The target was the transcriptional regulator MraZ from Aquisalinus, or possibly one domain of it, with this sequence: MALATEIAGEARSAGEVQFLGTFTNKLDSKGRLSVPADFRKMLLGANPDFDGFICARSLTRPVLECGGPALLDHFMRQVSSIDEFDEDRELIEEAFLASSQRLFFDETGRVSMPAEMREHCGLTTHATLVGRRGIFQIWHPDAYKQRMDKLGGVIARHSETMRARTLPSMEKARQEKGGRRDG

Its site combined an acidic helical stretch, a neighbouring hydrophobic patch, an exposed strand and several loops. The starting design was a 72-residue minibinder with three helices: SSAADNALDVMLQQAESMDLSPELRERIRRAIAEFRAEVRAAGDSISPEERRRRGMRLARSLFVAVMREPRQ

The two are predicted to dock like this:
Amino acid sequence: MALATEIAGEARSAGEVQFLGTFTNKLDSKGRLSVPADFRKMLLGANPDFDGFICARSLTRPVLECGGPALLDHFMRQVSSIDEFDEDRELIEEAFLASSQRLFFDETGRVSMPAEMREHCGLTTHATLVGRRGIFQIWHPDAYKQRMDKLGGVIARHSETMRARTLPSMEKARQEKGGRRDG
Amino acid sequence: SSAADNALDVMLQQAESMDLSPELRERIRRAIAEFRAEVRAAGDSISPEERRRRGMRLARSLFVAVMREPRQ
């Protein structure tokens, strides 16, 4: 069917939409979350007729996947490794469609977060919004901190290698003798 | 029922519950009704797998239409 293909093709302009940065914002007592001005600008550019975004519960993490038209393309890439004849893929696609909602900005750039979205991430008083280029994510702040702490540990383990001045002749000689590989 | 049939029912439920234009609601209803009539008329000439694949493809295209719908 040409319609589905043409709709997918329209999402190709995701290169003009970039969500960058990390912001921790408060949820008010009514569950409204402030969305960064830069993210709202990118969303409006991606879909001028829609003053909001699509929000889907991640199927693999307690995180929300958010964006404009490119969000479906992002999801379809995630499931592309599952055989198209696998009935589990169909169930996963159903779950994505059922878990997605349109969220609209109010006059101050906030969205009312549905209860099921807040429950999925365990959000109470704050949420962390993380730019991921073509999409953005919404995390519980503690969950995001844990991820960043883990990244810090990874960087620390490799900092000596990353700072090391390369001595190619010595490295080459060692590899010829031992065949050693570092990951 | 199949996951594809369930996905189409999700789209019908969203058409009823979301603040969508009457035109988009009718488009969703018509597209799904026409697809289901086409599948019934085709009978065994289309495999169960292909019916499910086409149904899921329709559900995704309707989802894109919902994503693009202006407020009110």

Binder helices 1 and 3 lay against target Glu90, Glu93 and Glu94 and the patch around Leu72, Met76 and Leu97, while the binder's C-terminal end ran along target Arg102 and Phe104. All structures and effects on binding were computed, not determined by experiment. Each candidate was built from, and compared with, the best design so far, called the template.

The first candidate combined R53W, M56Q and E69S. Binder Arg53 had rested on target Phe85, Met56 on Glu90 and Glu93, and Glu69 on Arg102, which it also hydrogen-bonded through its backbone. The set was expected to hurt binding severely. No reliable complex emerged, so the loss could not be traced to any one substitution.

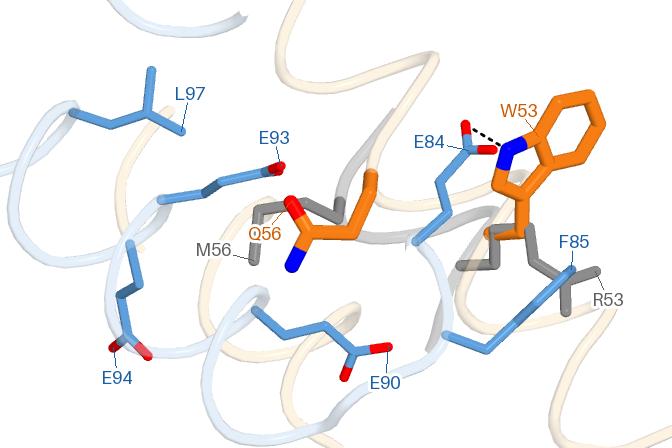
M56Q and R53W are shown near target Phe85, Glu90 and Glu93, with old side chains gray, new ones orange and target residues blue. Here and below, any dashes link polar atoms that lie close in one sampled model; the discussion ignores those that don't recur across predictions.

V66D and R71K came next. Binder Val66 had made a backbone hydrogen bond to target Arg102, while Arg71 had touched Phe104 and bonded to the Phe105 backbone. This pair was expected to hurt. Neither new residue held a stable contact, and the binder shifted, losing packing against target Phe85 and Glu90 while its Arg60 settled against Glu93. A loosened C-terminal end may have let helix 3 move.

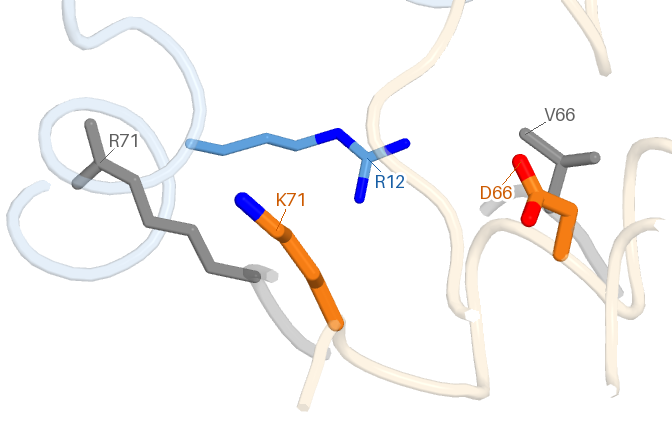
R71K and V66D are shown with target Arg12, the old binder superimposed on the new pose.

M56W and R71W replaced the binder methionine lying on target Glu90 and Glu93 and the arginine beside Phe104 and Phe105. Together they were expected to hurt binding. Trp56 hydrogen-bonded to Glu90 and extended its packing to Glu94, while Trp71 kept Phe104 and traded the Phe105 bond for a backbone bond with Asp49. However, binder Ala3 and Arg52 lost packing on target Leu91 and Glu90, respectively, suggesting that the added bulk disturbed other contacts.

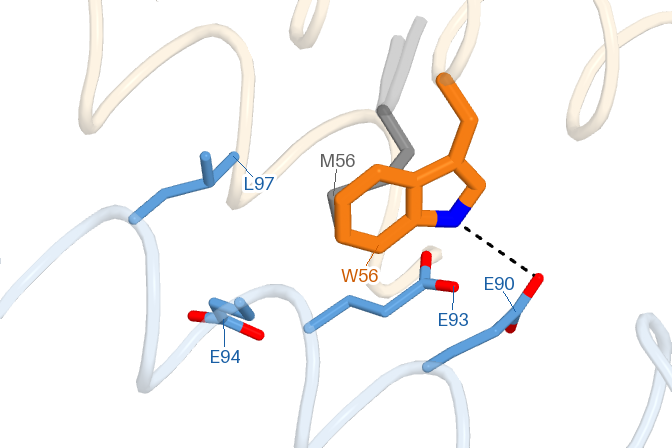
M56W is shown beside target Glu90, Glu93, Glu94 and Leu97.

V66F alone altered the binder residue whose backbone bonded to target Arg102. It was expected to hurt greatly. The binder could not be placed with confidence, perhaps because this position had too little room for an aromatic ring.

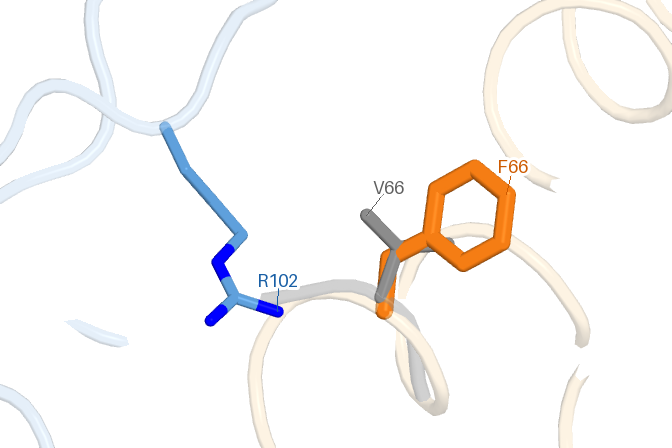
V66F is shown beside target Arg102.

V66I changed the same valine next to target Arg102. This substitution was expected to help, and the candidate became the template. Ile66 kept the backbone bond, and binder Met11 gained contact with target Leu97. A slightly larger branched side chain may have seated the helices better, although the local contacts did not explain the gain.

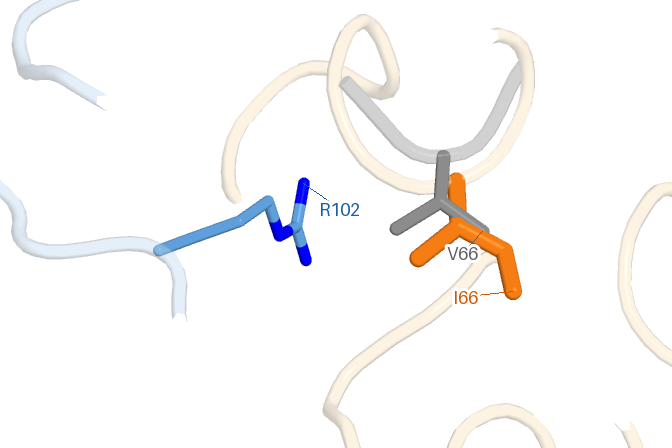
V66I is shown beside target Arg102.

R52K and R71S were then tried together. Binder Arg52 had formed salt bridges with target Glu87 and Glu90, and Arg71 had leaned on Phe104. The combination was expected to hurt. Ser71 gained hydrogen bonds to the backbone of target Asp49 and Asp51, but Lys52, although it reached Phe85, bridged only to Glu90. Binder Ala3 and Met56 also lost some packing. Lysine probably could not span the glutamates as arginine's broad guanidinium group had.

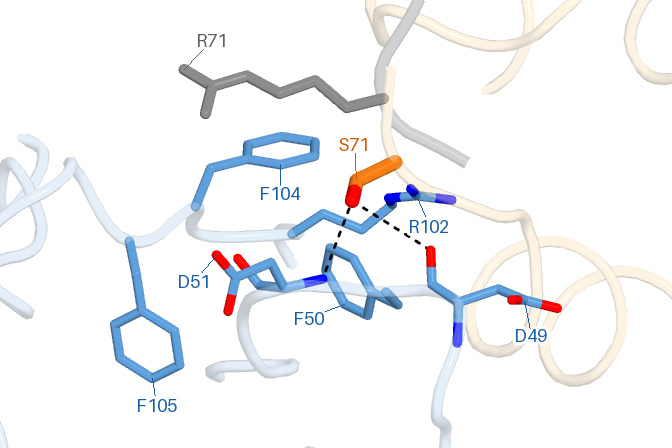
R71S is shown among target Asp49, Phe50, Asp51 and Phe104.

Another candidate carried N6R, D19Y, M56N and P70Y. Binder Asn6 had contacted target Glu94, Asp19 had grazed Arg102, Met56 had covered Glu90 and Glu93, and Pro70 had met Asp49. These substitutions were expected to hurt badly. With no credible bound arrangement, their separate effects remained unknown.

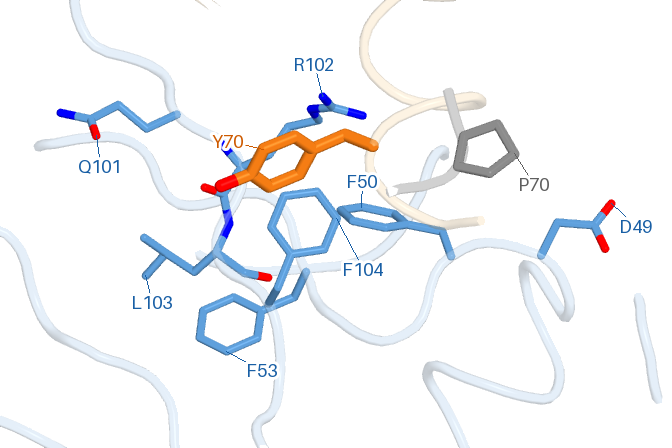
P70Y is shown near target Asp49, Phe50 and Phe104, with the variant superimposed on the earlier design's pose.

R60S changed a binder arginine that lay across target Leu72 and Met76 and formed a salt bridge with Glu93. On its own, it was expected to hurt severely, and it yielded no dependable complex. Serine was presumably too short and polar to cover the hydrophobic patch, and it offered no charge in compensation.

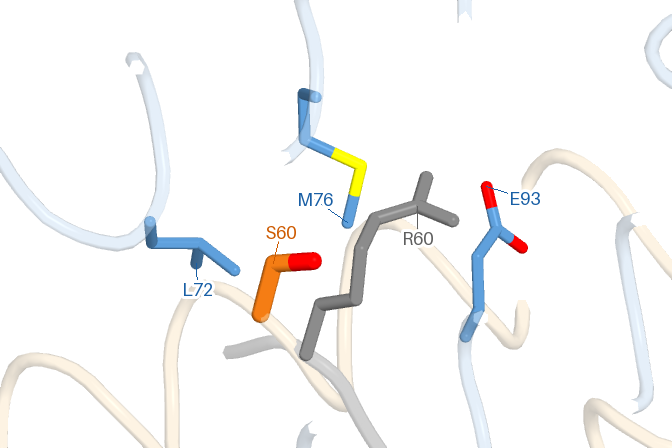
R60S is shown with target Leu72, Met76 and Glu93.

F63S, I66E, E69Q and R71Y arrived together. Binder Phe63 had sat among target Leu72, Phe96, Leu97 and Ser100, the Ile66 and Glu69 backbones had bonded to Arg102, and Arg71 had touched Phe104. The group was expected to hurt greatly, and the binder's position became uncertain. Removing an aromatic ring from a hydrophobic pocket was a plausible cause, but that change was not isolated.

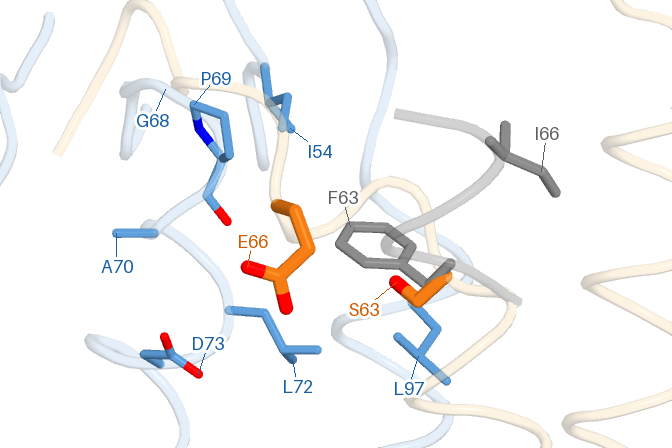
F63S and I66E are shown near target Ile54, Pro69, Leu72 and Leu97, with the variant overlaid on the earlier design's pose.

M18Q altered a binder loop residue that only brushed target Ser100 and Arg102. It was expected to neither help nor hurt, and the template was retained. Gln18 stayed in faint contact with Arg102, although binder Ile66 lost its backbone bond there. The position seemed peripheral enough to accept a polar side chain of similar length.

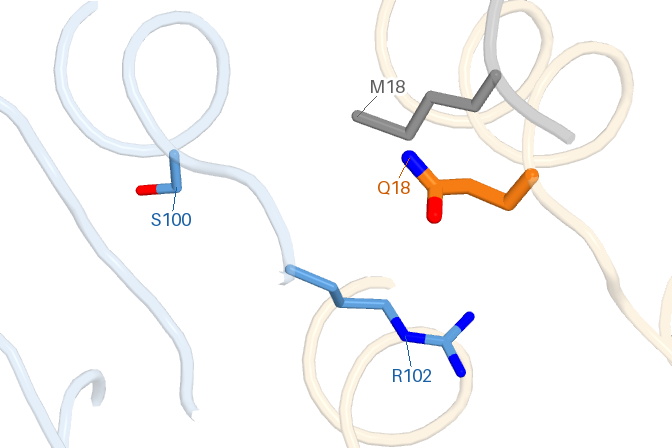
M18Q is shown with target Ser100 and Arg102.

M56H replaced only the binder methionine resting on target Glu90 and Glu93. The change was expected to hurt binding sharply, and no trustworthy pose was found. A flexible, unbranched methionine may have fitted along the glutamate side chains in a way that a rigid, polar ring could not.

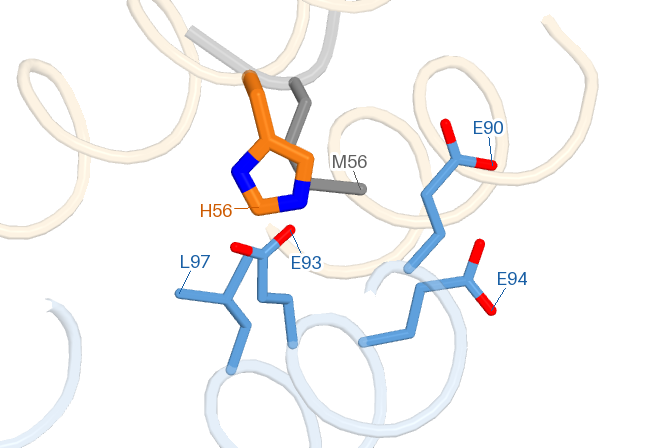
M56H is shown beside target Glu90, Glu93, Glu94 and Leu97.

D5E, N6I and M56L followed. Binder Asp5 had no lasting target contact, Asn6 had touched Glu94, and Met56 had lain on Glu90 and Glu93. This candidate was expected to hurt severely and gave no well-defined complex. Hydrophobicity alone may not have sufficed at position 56, though the helix 1 substitutions could also have been responsible.

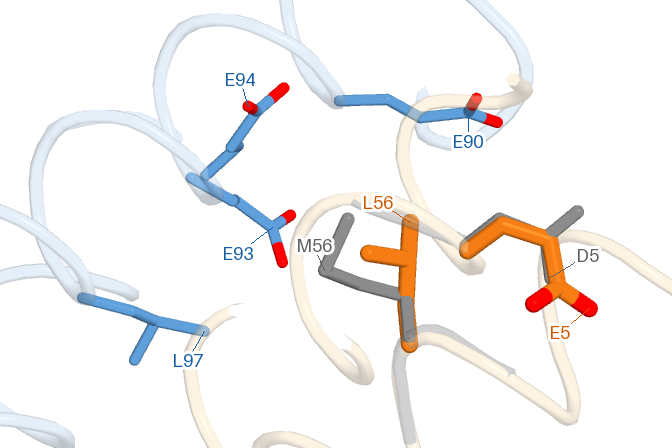
M56L and D5E are shown near target Glu90, Glu93 and Glu94, with the variant overlaid on the earlier design's pose.

N6R was next paired with R60L. Binder Asn6 had met target Glu94, while Arg60 had covered Leu72 and Met76 and paired with Glu93. The substitutions were expected to help, and both entered the template. Arg6 formed a salt bridge with Glu94, and Leu60 nestled against Met76 and Leu97. Set beside R60S, this suggested that position 60 needed nonpolar bulk more than charge, although the new bridge may have offset the lost one.

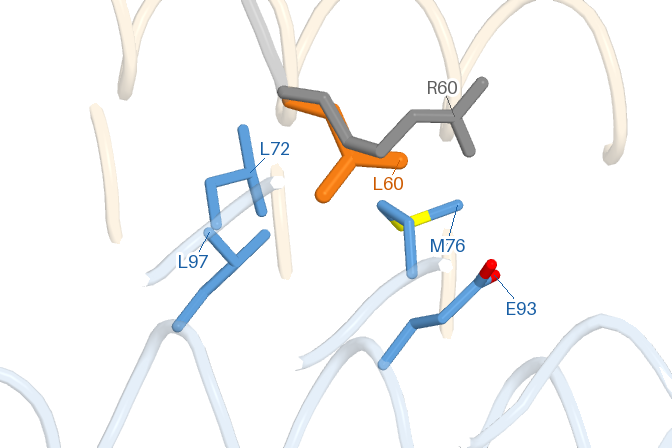
R60L is shown with target Leu72, Met76, Glu93 and Leu97.

V10L, E49P and R68M made up another candidate. Binder Val10 had touched target Ala98 and Glu49 had touched Phe85, whereas Arg68 had no consistent partner. The set was expected to help and was carried forward. Leu10 reached both Leu97 and Ala98, Pro49 stayed on Phe85, and Met68 met target Asn47 and Pro69. Broader nonpolar contact probably outweighed the losses, which included those of binder Met11 and Gln14 with target Leu97.

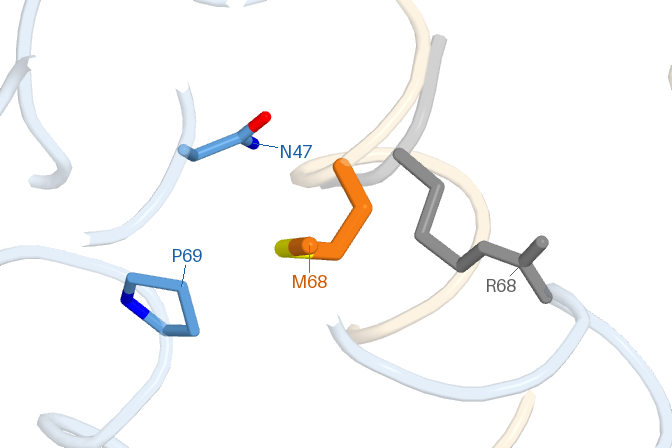
R68M is shown with target Asn47 and Pro69.

A3G, E50K, L60V and S61A were then combined. Binder Ala3 had fitted against target Glu90, Leu91 and Glu94, and Leu60 against Leu72, Met76 and Leu97. Glu50 had skimmed target Phe85, as Ser61 had Leu3 and Ala4. The combination was expected to hurt greatly. Lys50 rested on Phe85 and Ala61 had no stable partner, while Gly3 exchanged its packing for a backbone bond to Glu90 and Val60 reached only Met76. The smaller residues at positions 3 and 60 likely left the interface underfilled.

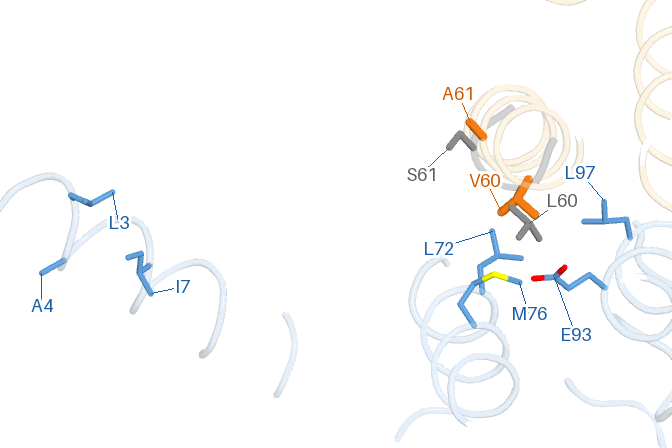
L60V and S61A are shown near target Leu3, Ala4, Leu72, Met76 and Leu97.

M11Q, Q14R, S17T and V64L changed three binder residues without persistent target contacts, along with Val64, which had touched target Leu72. They were expected to help, and this candidate became the template. Arg14 hydrogen-bonded to the backbone of target Leu97 and Ser100, and Leu64 reached target Ala11, Arg12, Pro69 and Leu72. Gln11 only grazed Leu97, and Thr17 remained free. Binder helix 2 also gained contacts with target Leu3 and Glu10. Arg14 and Leu64 looked the likeliest contributors, but neither was tested alone.

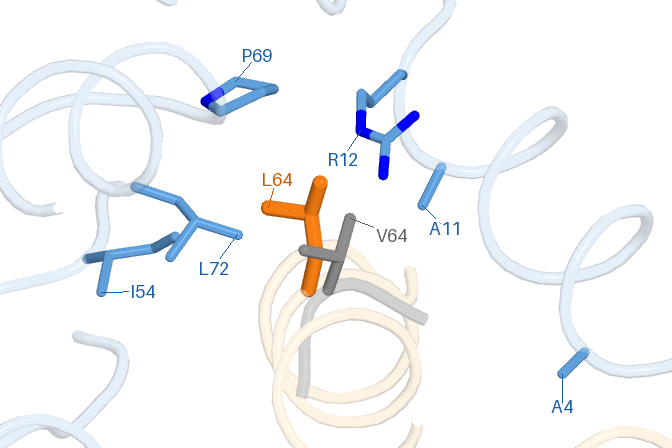
V64L is shown among target Ala11, Arg12, Pro69 and Leu72.

A3H and E34R replaced the binder alanine against target Glu90, Leu91 and Glu94 and a glutamate that lightly touched Leu3. The pair was expected to make little difference and was not kept. His3 preserved the packing and added a hydrogen bond to Glu94, but Arg34 found no partner, and binder Arg27 and Ala31 lost their contacts with the target's N-terminal helix. Gain and loss may have cancelled.

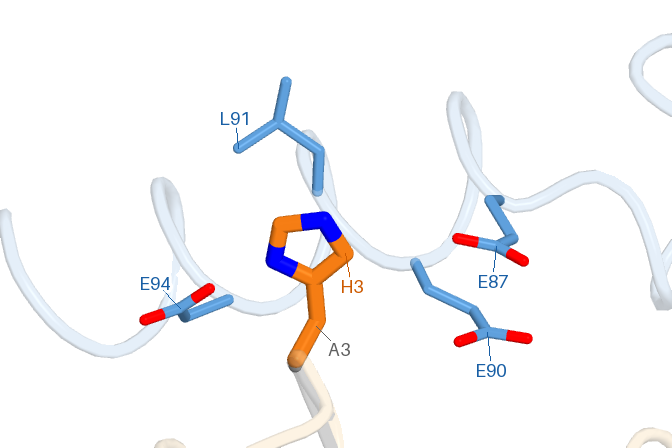
A3H is shown with target Glu87, Glu90, Leu91 and Glu94.

The best design overall carried N6R, V10L, M11Q, Q14R, S17T, E49P, R60L, V64L, V66I and R68M. Relative to the start, these substitutions were together expected to help binding greatly, and the interface was modelled with confidence. Its sequence was: SSAADRALDLQLQRAETMDLSPELRERIRRAIAEFRAEVRAAGDSISPPERRRRGMRLALSLFLAIMMEPRQ

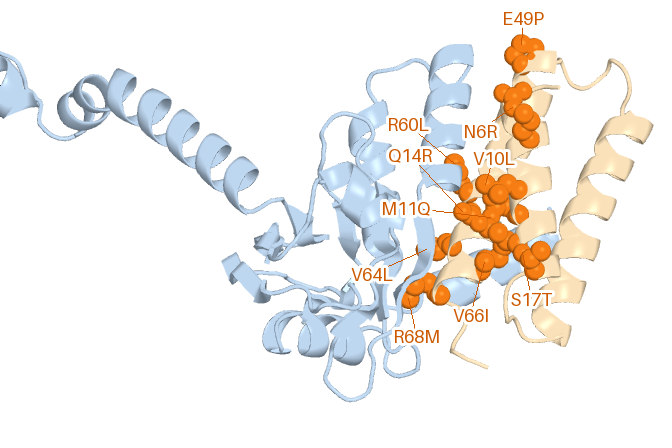
The whole final complex is shown with the target pale blue, the binder pale orange and side chains that differ from the start as orange spheres.

Overall, the predictions favored a well-filled hydrophobic face on the binder. Leu10, Leu60 and Phe63 gathered around target Leu97, while Leu64, Met67 and Met68 covered the surface around target Ile54 and Pro69. Beside this face they favored arginines, with binder Arg6, Arg52 and Arg53 pairing with the acidic stretch from target Glu87 to Glu94, and Arg14 bonding to the target backbone. The favored design also kept Ala3 against that stretch, backbone bonds from Ile66 and Glu69 to target Arg102, and Arg71 on target Phe104. Many of these preferences rested on modelled contacts or grouped substitutions.

Single substitutions gave the clearest guidance, favoring isoleucine over valine or phenylalanine at binder position 66 and disfavoring serine at 60 and histidine at 56. Indeed, every candidate that replaced Met56 was expected to hurt. Less directly, the predictions argued against acidic residues at 66, smaller side chains at 3, 60 and 63, and replacing Arg52 or Arg71. Extra hydrogen bonds did not improve predicted binding where packing against the target's acidic helix was lost.